The target is a ferrous iron transporter FeoA-like domain-containing protein from Bacillota.

Target sequence: MANKPLPLSNLAVGTKGKVESILIDGLLRRRLLDLGVVPGSVIEVVRVSPNGDPTAYLIKGALIGLRENEAKHILVHPI

Starting nanobody sequence: EVQLVESGGGLVQPGGSLTLSCAASGFTVSDAIMAWYRQAPGKKRELVAGIIDGDYTLYMDSVKGRFTISRDNAKNSVYLQMNSLRAEDTAVYYCAANIFGGGGEMYWGQGTLVTVSS

Structure prediction before any mutation:
Amino acid sequence: MANKPLPLSNLAVGTKGKVESILIDGLLRRRLLDLGVVPGSVIEVVRVSPNGDPTAYLIKGALIGLRENEAKHILVHPI
Amino acid sequence: EVQLVESGGGLVQPGGSLTLSCAASGFTVSDAIMAWYRQAPGKKRELVAGIIDGDYTLYMDSVKGRFTISRDNAKNSVYLQMNSLRAEDTAVYYCAANIFGGGGEMYWGQGTLVTVSS
């Protein structure tokens, strides 16, 4: 319980998370894996749009926008 | 079909200016994170500037105050105004798009060469 992961979409702007797992199959999973979203990867939350969605993340040096319904499937540990 | 076409690269003296353009087709630039990356010989491609949701911009530290990213929705285009150019800015510059809802997929232009030399 002390190290319970949370959805990437729940991280605050300016914080980082270390990826534990991806809870979705199919094309979205393949695309996330291709971006380097794998267990152990570090993702930084850069900017939440004024309307609350999408959110910009920094992933392996690339600026990537993910909607909440995409990012919620990525479980991370805050770091 | 998604396409990004860069233009505006060239040879310029140190201290000079260039404007890079990126014309997009197959999607609307306001539905994407648009960014400029660069790759100098022998180095990894690096993020230079990004524009998110039309009014939020970010820049790598070494270009802050010298470079400005902007977007023109009517022309479906993105620009990089580069001022006070230095030799270390020499690189191939790439326009990139990350279209919302596509699971993070990245689209790249062909690149345009900027050479800053005396």

All structures and binding outcomes here are computed predictions, not measurements.

Does p.Leu58Tyr reduce the nanobody's predicted binding to the target? No, it increases it. In the binder's CDR2, Leu58 rests against target Leu63, whereas tyrosine only grazes target Val46, Leu58 and Leu63. Such light contacts do not explain the gain. This variant becomes the template, the best design so far, on which further changes are made.

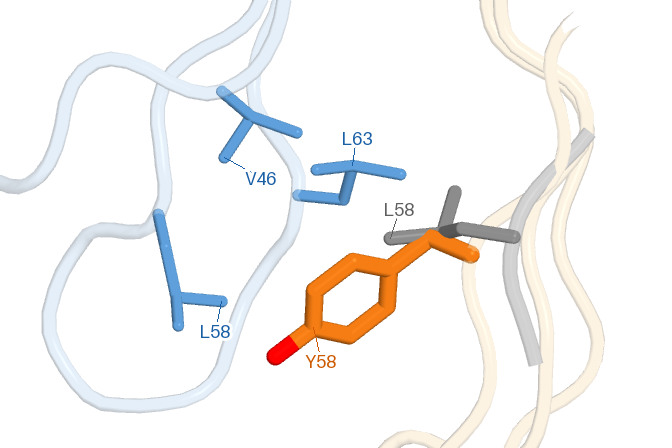
The p.Leu58Tyr change, with the old side chain gray, the new one orange, and target Val46, Leu58 and Leu63 blue. In every panel, a dashed line is a polar contact in that particular model; some don't hold up in repeat predictions, and the text doesn't count them.

Would one expect p.Ile33Asp/p.Asn98Asp to bind less well than the template? Yes, far weaker binding is expected. Binder Ile33, in CDR1, lies against target Ala56, Leu63, Ile64 and Gly65. Binder Asn98, in CDR3, touches target Ile64 and hydrogen-bonds to the Gly65 backbone. With both aspartates, the complex cannot be modelled reliably, perhaps because burying charges on this nonpolar surface is costly.

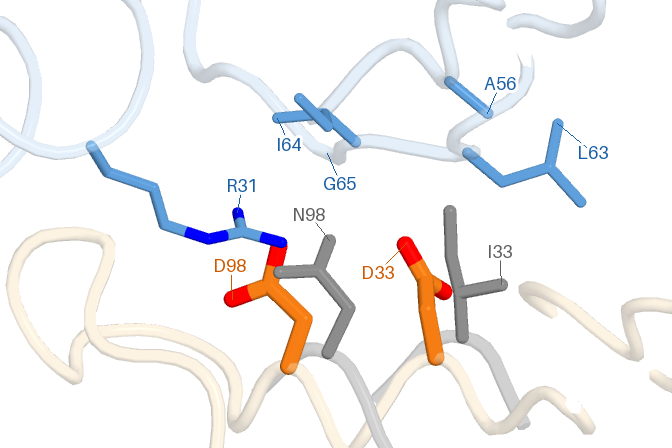
The p.Ile33Asp/p.Asn98Asp changes beside target Ala56, Leu63, Ile64 and Gly65.

Is p.Tyr56Phe/p.Asn98Leu predicted to improve on the template? No, it is a large step backward. Binder Tyr56, which meets target Val46 and Arg47, loses its hydroxyl, and leucine's side chain cannot replace the hydrogen bond to target Gly65. No dependable binding arrangement emerges, and either change could be responsible.

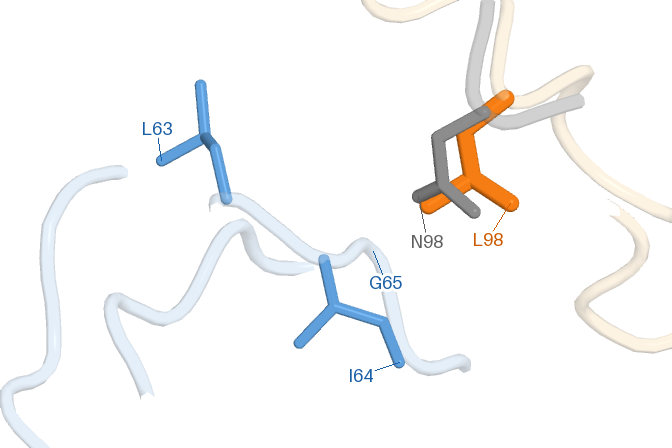
The p.Asn98Leu change with target Leu63, Ile64 and Gly65.

Does p.Gly103Asn reduce predicted binding? Yes, sharply. In CDR3, Gly103 hydrogen-bonds through its backbone to target Glu70. Asparagine instead leans on target Leu27 and Leu28, and binder Gly102 loses its backbone bond to target Arg31. The new side chain may push the loop out of position.

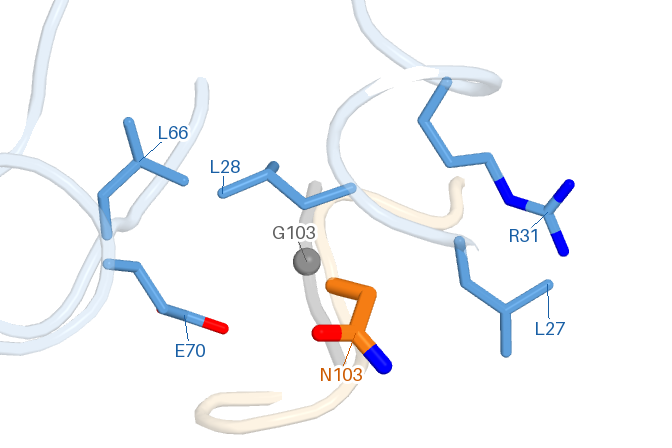
The p.Gly103Asn change near target Leu27, Leu28, Arg31 and Glu70.

Is p.Ile52Tyr/p.Asn98Ile expected to bind less well than the template? Yes, much weaker binding is predicted. In CDR2, Ile52 nestles against target Arg47, Ala56 and Leu63, where tyrosine may be too bulky. Isoleucine at binder position 98 has no side-chain group to bond with target Gly65. The binder's placement becomes uncertain, so both explanations are tentative.

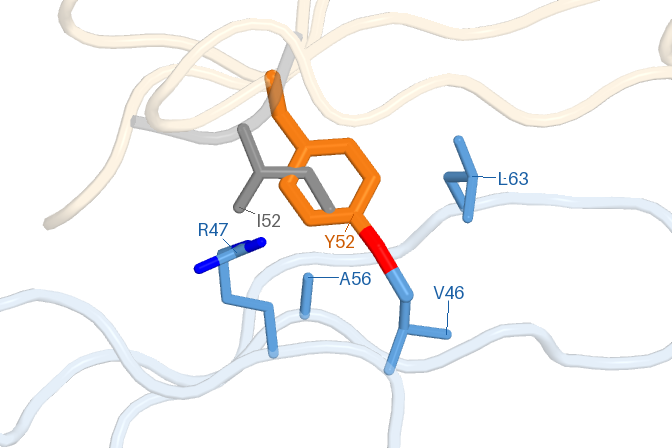
The p.Ile52Tyr change with target Arg47, Ala56 and Leu63.

Is p.Phe100Tyr/p.Glu105Arg a predicted improvement on the template? Yes, and both CDR3 changes carry forward. Tyrosine keeps phenylalanine's contact with target Pro54 and also reaches Gly65. Arginine replaces a salt bridge to target Arg31 with a like charge nearby, normally unfavorable. The added packing may outweigh that cost, but neither change is tested alone.

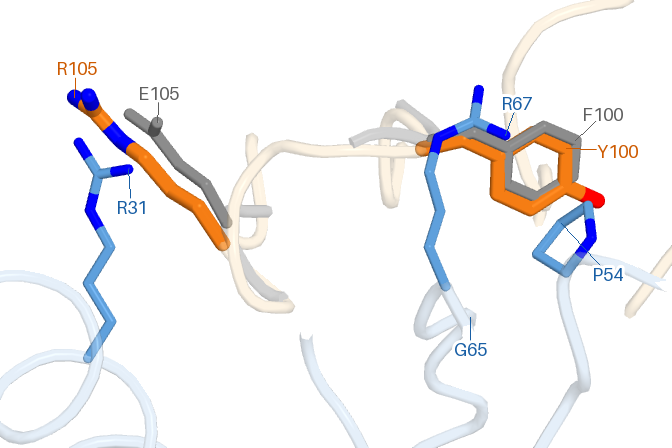
The p.Phe100Tyr/p.Glu105Arg changes beside target Arg31, Pro54 and Gly65.

Does p.Gly103Pro reduce predicted binding? Yes, it does. Proline touches target Arg31 and Leu32, but glycine's backbone bond to target Glu70 disappears, and binder Tyr56 leaves target Val46. Proline has no backbone amide hydrogen to donate, and in this template its new contacts apparently fail to compensate.

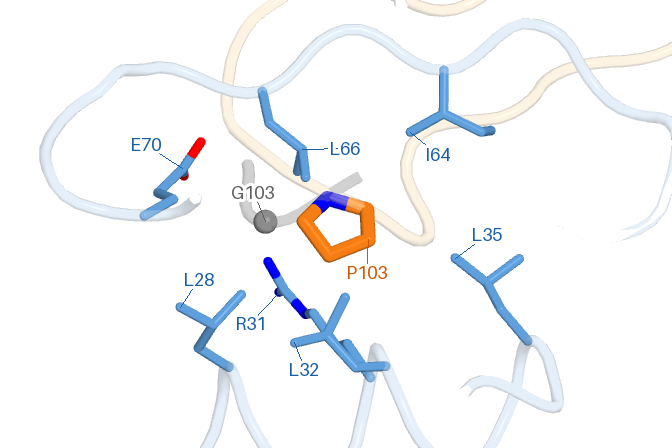
The p.Gly103Pro change near target Arg31, Leu32 and Glu70.

Would one expect p.Tyr100Asn/p.Gly104Ala to bind less well than the template? No, comparable binding is expected, and the template stays. Binder position 100 trades packing against target Pro54 and Gly65 for a hydrogen bond to Arg67. Binder Gly104 only skims target Leu35 and Ile64 through Leu66, whereas alanine meets Arg31. Binder Arg105 also settles against that arginine, while Gly103 loses its bond to target Glu70. Gains and losses plausibly cancel.

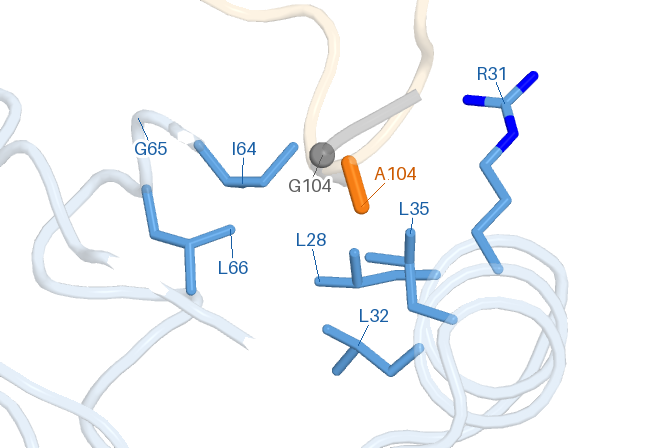
The p.Gly104Ala change with target Arg31, Leu35, Ile64 and Leu66.

Is p.Tyr56Trp/p.Gly101Tyr predicted to improve on the template? No, it is a major setback. Tryptophan preserves the contacts with target Val46 and Arg47. Binder Gly101 brushes target Arg67 and Glu70, and its replacement brushes only Arg67. Elsewhere, binder Ile52 loses target Ala56 and Leu63, and binder Tyr100 loses target Gly65, suggesting that the added bulk unseats neighboring residues.

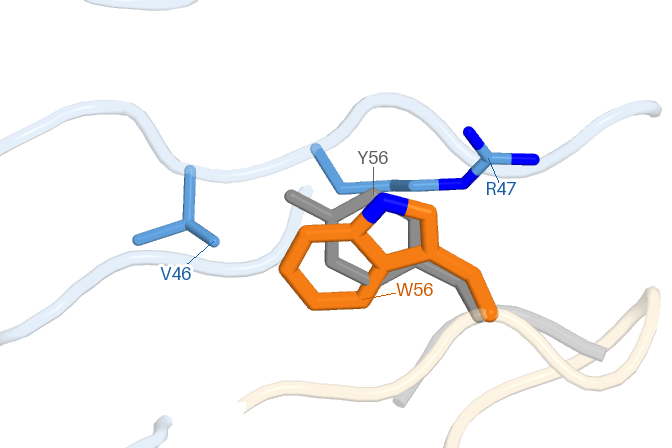
The p.Tyr56Trp change beside target Val46 and Arg47.

Does p.Gly50Phe reduce predicted binding? Yes, severely. This CDR2 glycine scarcely reaches target Leu63, yet phenylalanine leaves no trustworthy model of the complex. There is probably no room for a ring: a faint contact need not mean an empty pocket.

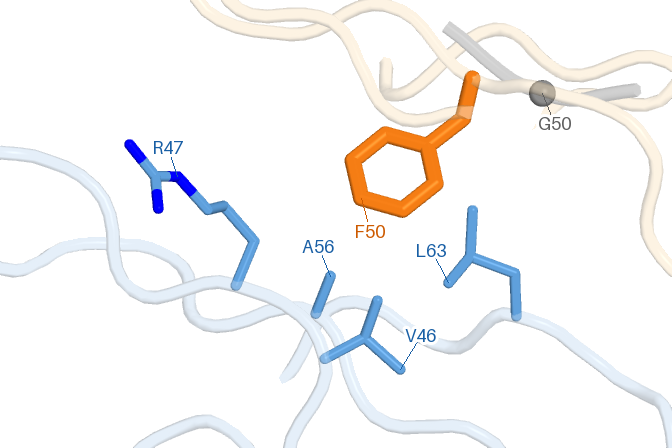
The p.Gly50Phe change with target Val46, Arg47, Ala56 and Leu63.

Would p.Ile52Trp/p.Gly101Tyr be expected to bind less well than the template? Yes, far weaker binding is predicted. Large rings replace the isoleucine against target Arg47, Ala56 and Leu63 and the glycine near target Arg67 and Glu70, and the binder cannot be placed with confidence. Crowding is plausible, but Tyr101 also appears in an earlier poor variant, so tryptophan cannot be singled out.

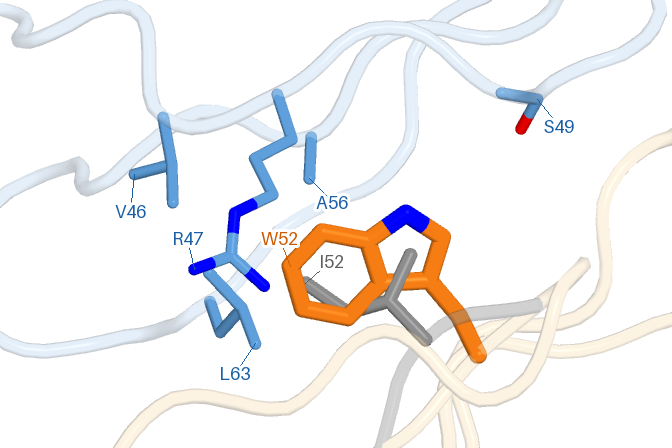
The p.Ile52Trp change near target Arg47, Ala56 and Leu63.

Is p.Asp53Arg/p.Tyr56His a predicted improvement on the template? No, it falls far behind. Binder Asp53, in CDR2, forms a salt bridge with target Arg47, hydrogen-bonds to Ser49 and touches Pro50. Arginine merely skirts that target loop, and histidine keeps no steady contact where tyrosine meets target Val46 and Arg47. Lost charge pairing and packing likely outweigh a new contact between binder Arg105 and target Arg31.

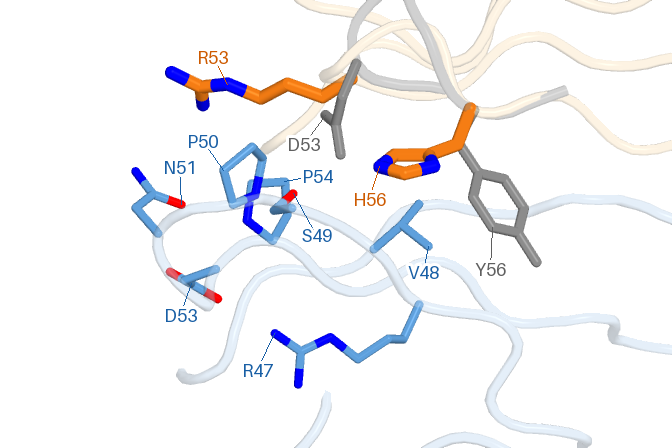
The p.Asp53Arg/p.Tyr56His changes with target Arg47, Ser49 and Pro50.

Does p.Asn98Ser/p.Gly102Asp/p.Met106Leu reduce predicted binding? No, it increases it, and all three CDR3 changes enter the template. Serine, small and polar, retains the contact with target Ile64 and the bond to the Gly65 backbone. Leucine, like methionine, rests on target Ile64. Aspartate replaces glycine's backbone bond to target Arg31 with a salt bridge, a plausible source of the gain, though no variant isolates it.

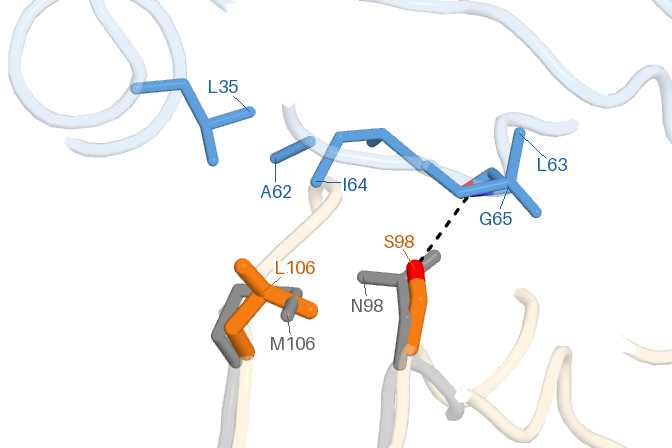
The p.Asn98Ser/p.Met106Leu changes beside target Ile64 and Gly65.

Would one expect p.Gly103Pro, made on this new template, to bind less well? No, comparable binding is expected, and glycine stays. Proline gives up the backbone bond to target Glu70 but lies against Leu28 and Glu70 and gains a backbone bond to Arg31. Binder Ile33 loses contact with target Gly65. The altered loop seems to accommodate proline better, so a change's effect can depend on its neighbors.

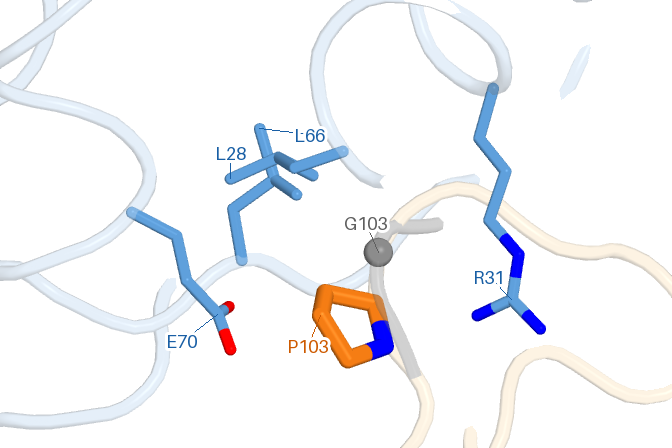
The p.Gly103Pro change with target Leu28, Arg31 and Glu70.

Is p.Asp55Trp/p.Asp102Gln/p.Gly104Tyr predicted to improve on the template? No, it is a step backward. Unlike the lightly touching glycine, binder Tyr104 presses against target Leu28, Arg31, Leu32, Leu66 and Glu70, and bonds to the Glu70 backbone. However, both aspartates' salt bridges vanish: Trp55 in CDR2 simply leans on target Arg47, and binder Gln102 hardly reaches target Arg31 and Glu70. Binder Asp53 also loses packing against target Ser49. The extra packing apparently cannot replace the charge pairs.

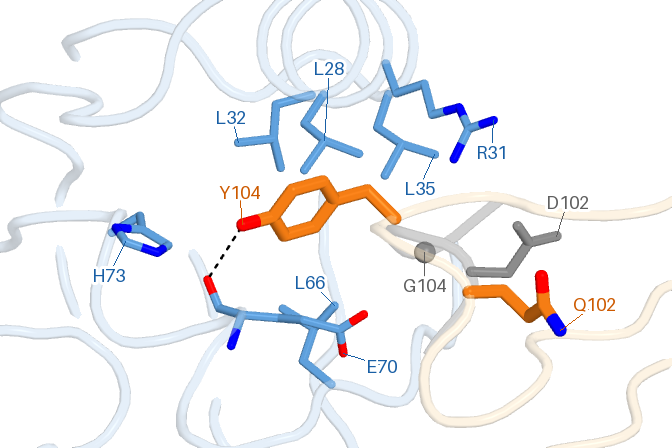
The p.Asp102Gln/p.Gly104Tyr changes near target Leu28, Arg31, Leu32, Leu66 and Glu70.

Does p.Tyr56Leu/p.Gly103Arg reduce predicted binding? Yes, greatly. Leucine keeps tyrosine's contact with target Arg47 but not Val46. Arginine retains the backbone bond to target Glu70, adds one to Arg31, and touches Leu27 and Leu28. Yet binder Asp53 and Asp55 lose their salt bridges to target Arg47, as does binder Asp102 to target Arg31, which may explain the decline.

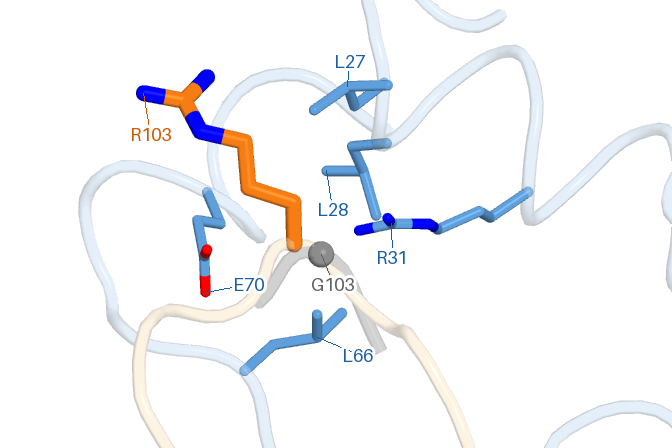
The p.Gly103Arg change beside target Leu27, Leu28, Arg31 and Glu70.

Is p.Ile52Leu/p.Gly103Ser/p.Gly104Asn expected to bind less well than the template? Yes, much weaker binding is expected. Leucine holds target Arg47 and Ala56 but loses Leu63. Serine hydrogen-bonds to target Glu70 in place of glycine's backbone, and asparagine exchanges glancing contacts for one with target Arg31. Binder Ile33, Asp55 and Tyr56 lose their links to target Gly65, Arg47 and Val46, respectively, suggesting that these modest changes together shift the interface.

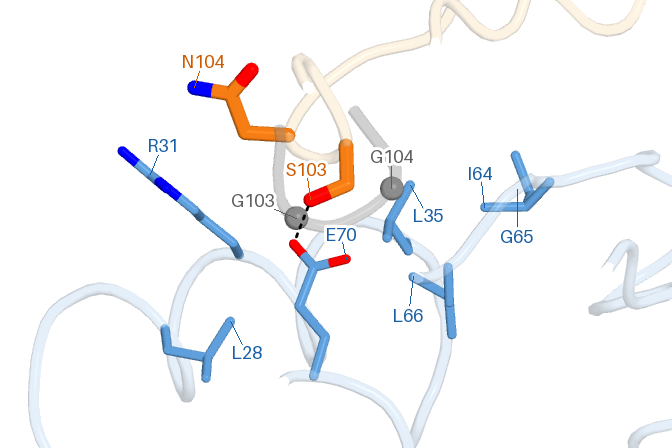
The p.Gly103Ser/p.Gly104Asn changes with target Arg31 and Glu70.

The best design overall carries p.Leu58Tyr/p.Asn98Ser/p.Phe100Tyr/p.Gly102Asp/p.Glu105Arg/p.Met106Leu. It is predicted to bind far better than the starting nanobody, with a confidently modelled interface.

Final sequence: EVQLVESGGGLVQPGGSLTLSCAASGFTVSDAIMAWYRQAPGKKRELVAGIIDGDYTYYMDSVKGRFTISRDNAKNSVYLQMNSLRAEDTAVYYCAASIYGDGGRLYWGQGTLVTVSS

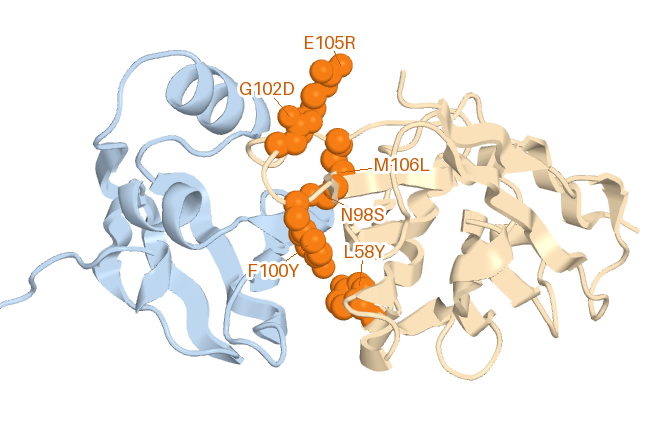
The final complex, with the target pale blue, the binder pale orange, and side chains that differ from the start as orange spheres.

The predictions favor a binder that covers the target's nonpolar strand surface, around Ala56, Leu63 and Ile64, with aliphatic side chains: Ile33, Ile52 and Leu106. Hydrogen bonds to the target backbone accompany this packing, from framework Tyr37 to target Leu63 and from a small polar residue at binder position 98 to target Gly65. Tyrosines suit binder positions 56, 58 and 100.

They also favor acidic partners for the target's arginines, with binder Asp53 and Asp55 facing Arg47 and binder Asp102 facing Arg31. Glycine is the safest choice at binder position 103, where its backbone bonds to target Glu70. Avoid a large ring at binder position 50 and, judging from combined changes, aromatic bulk at 52 or 101, charge at 33 or 98, a nonpolar side chain at 98, and new packing gained at the cost of the aspartates' salt bridges.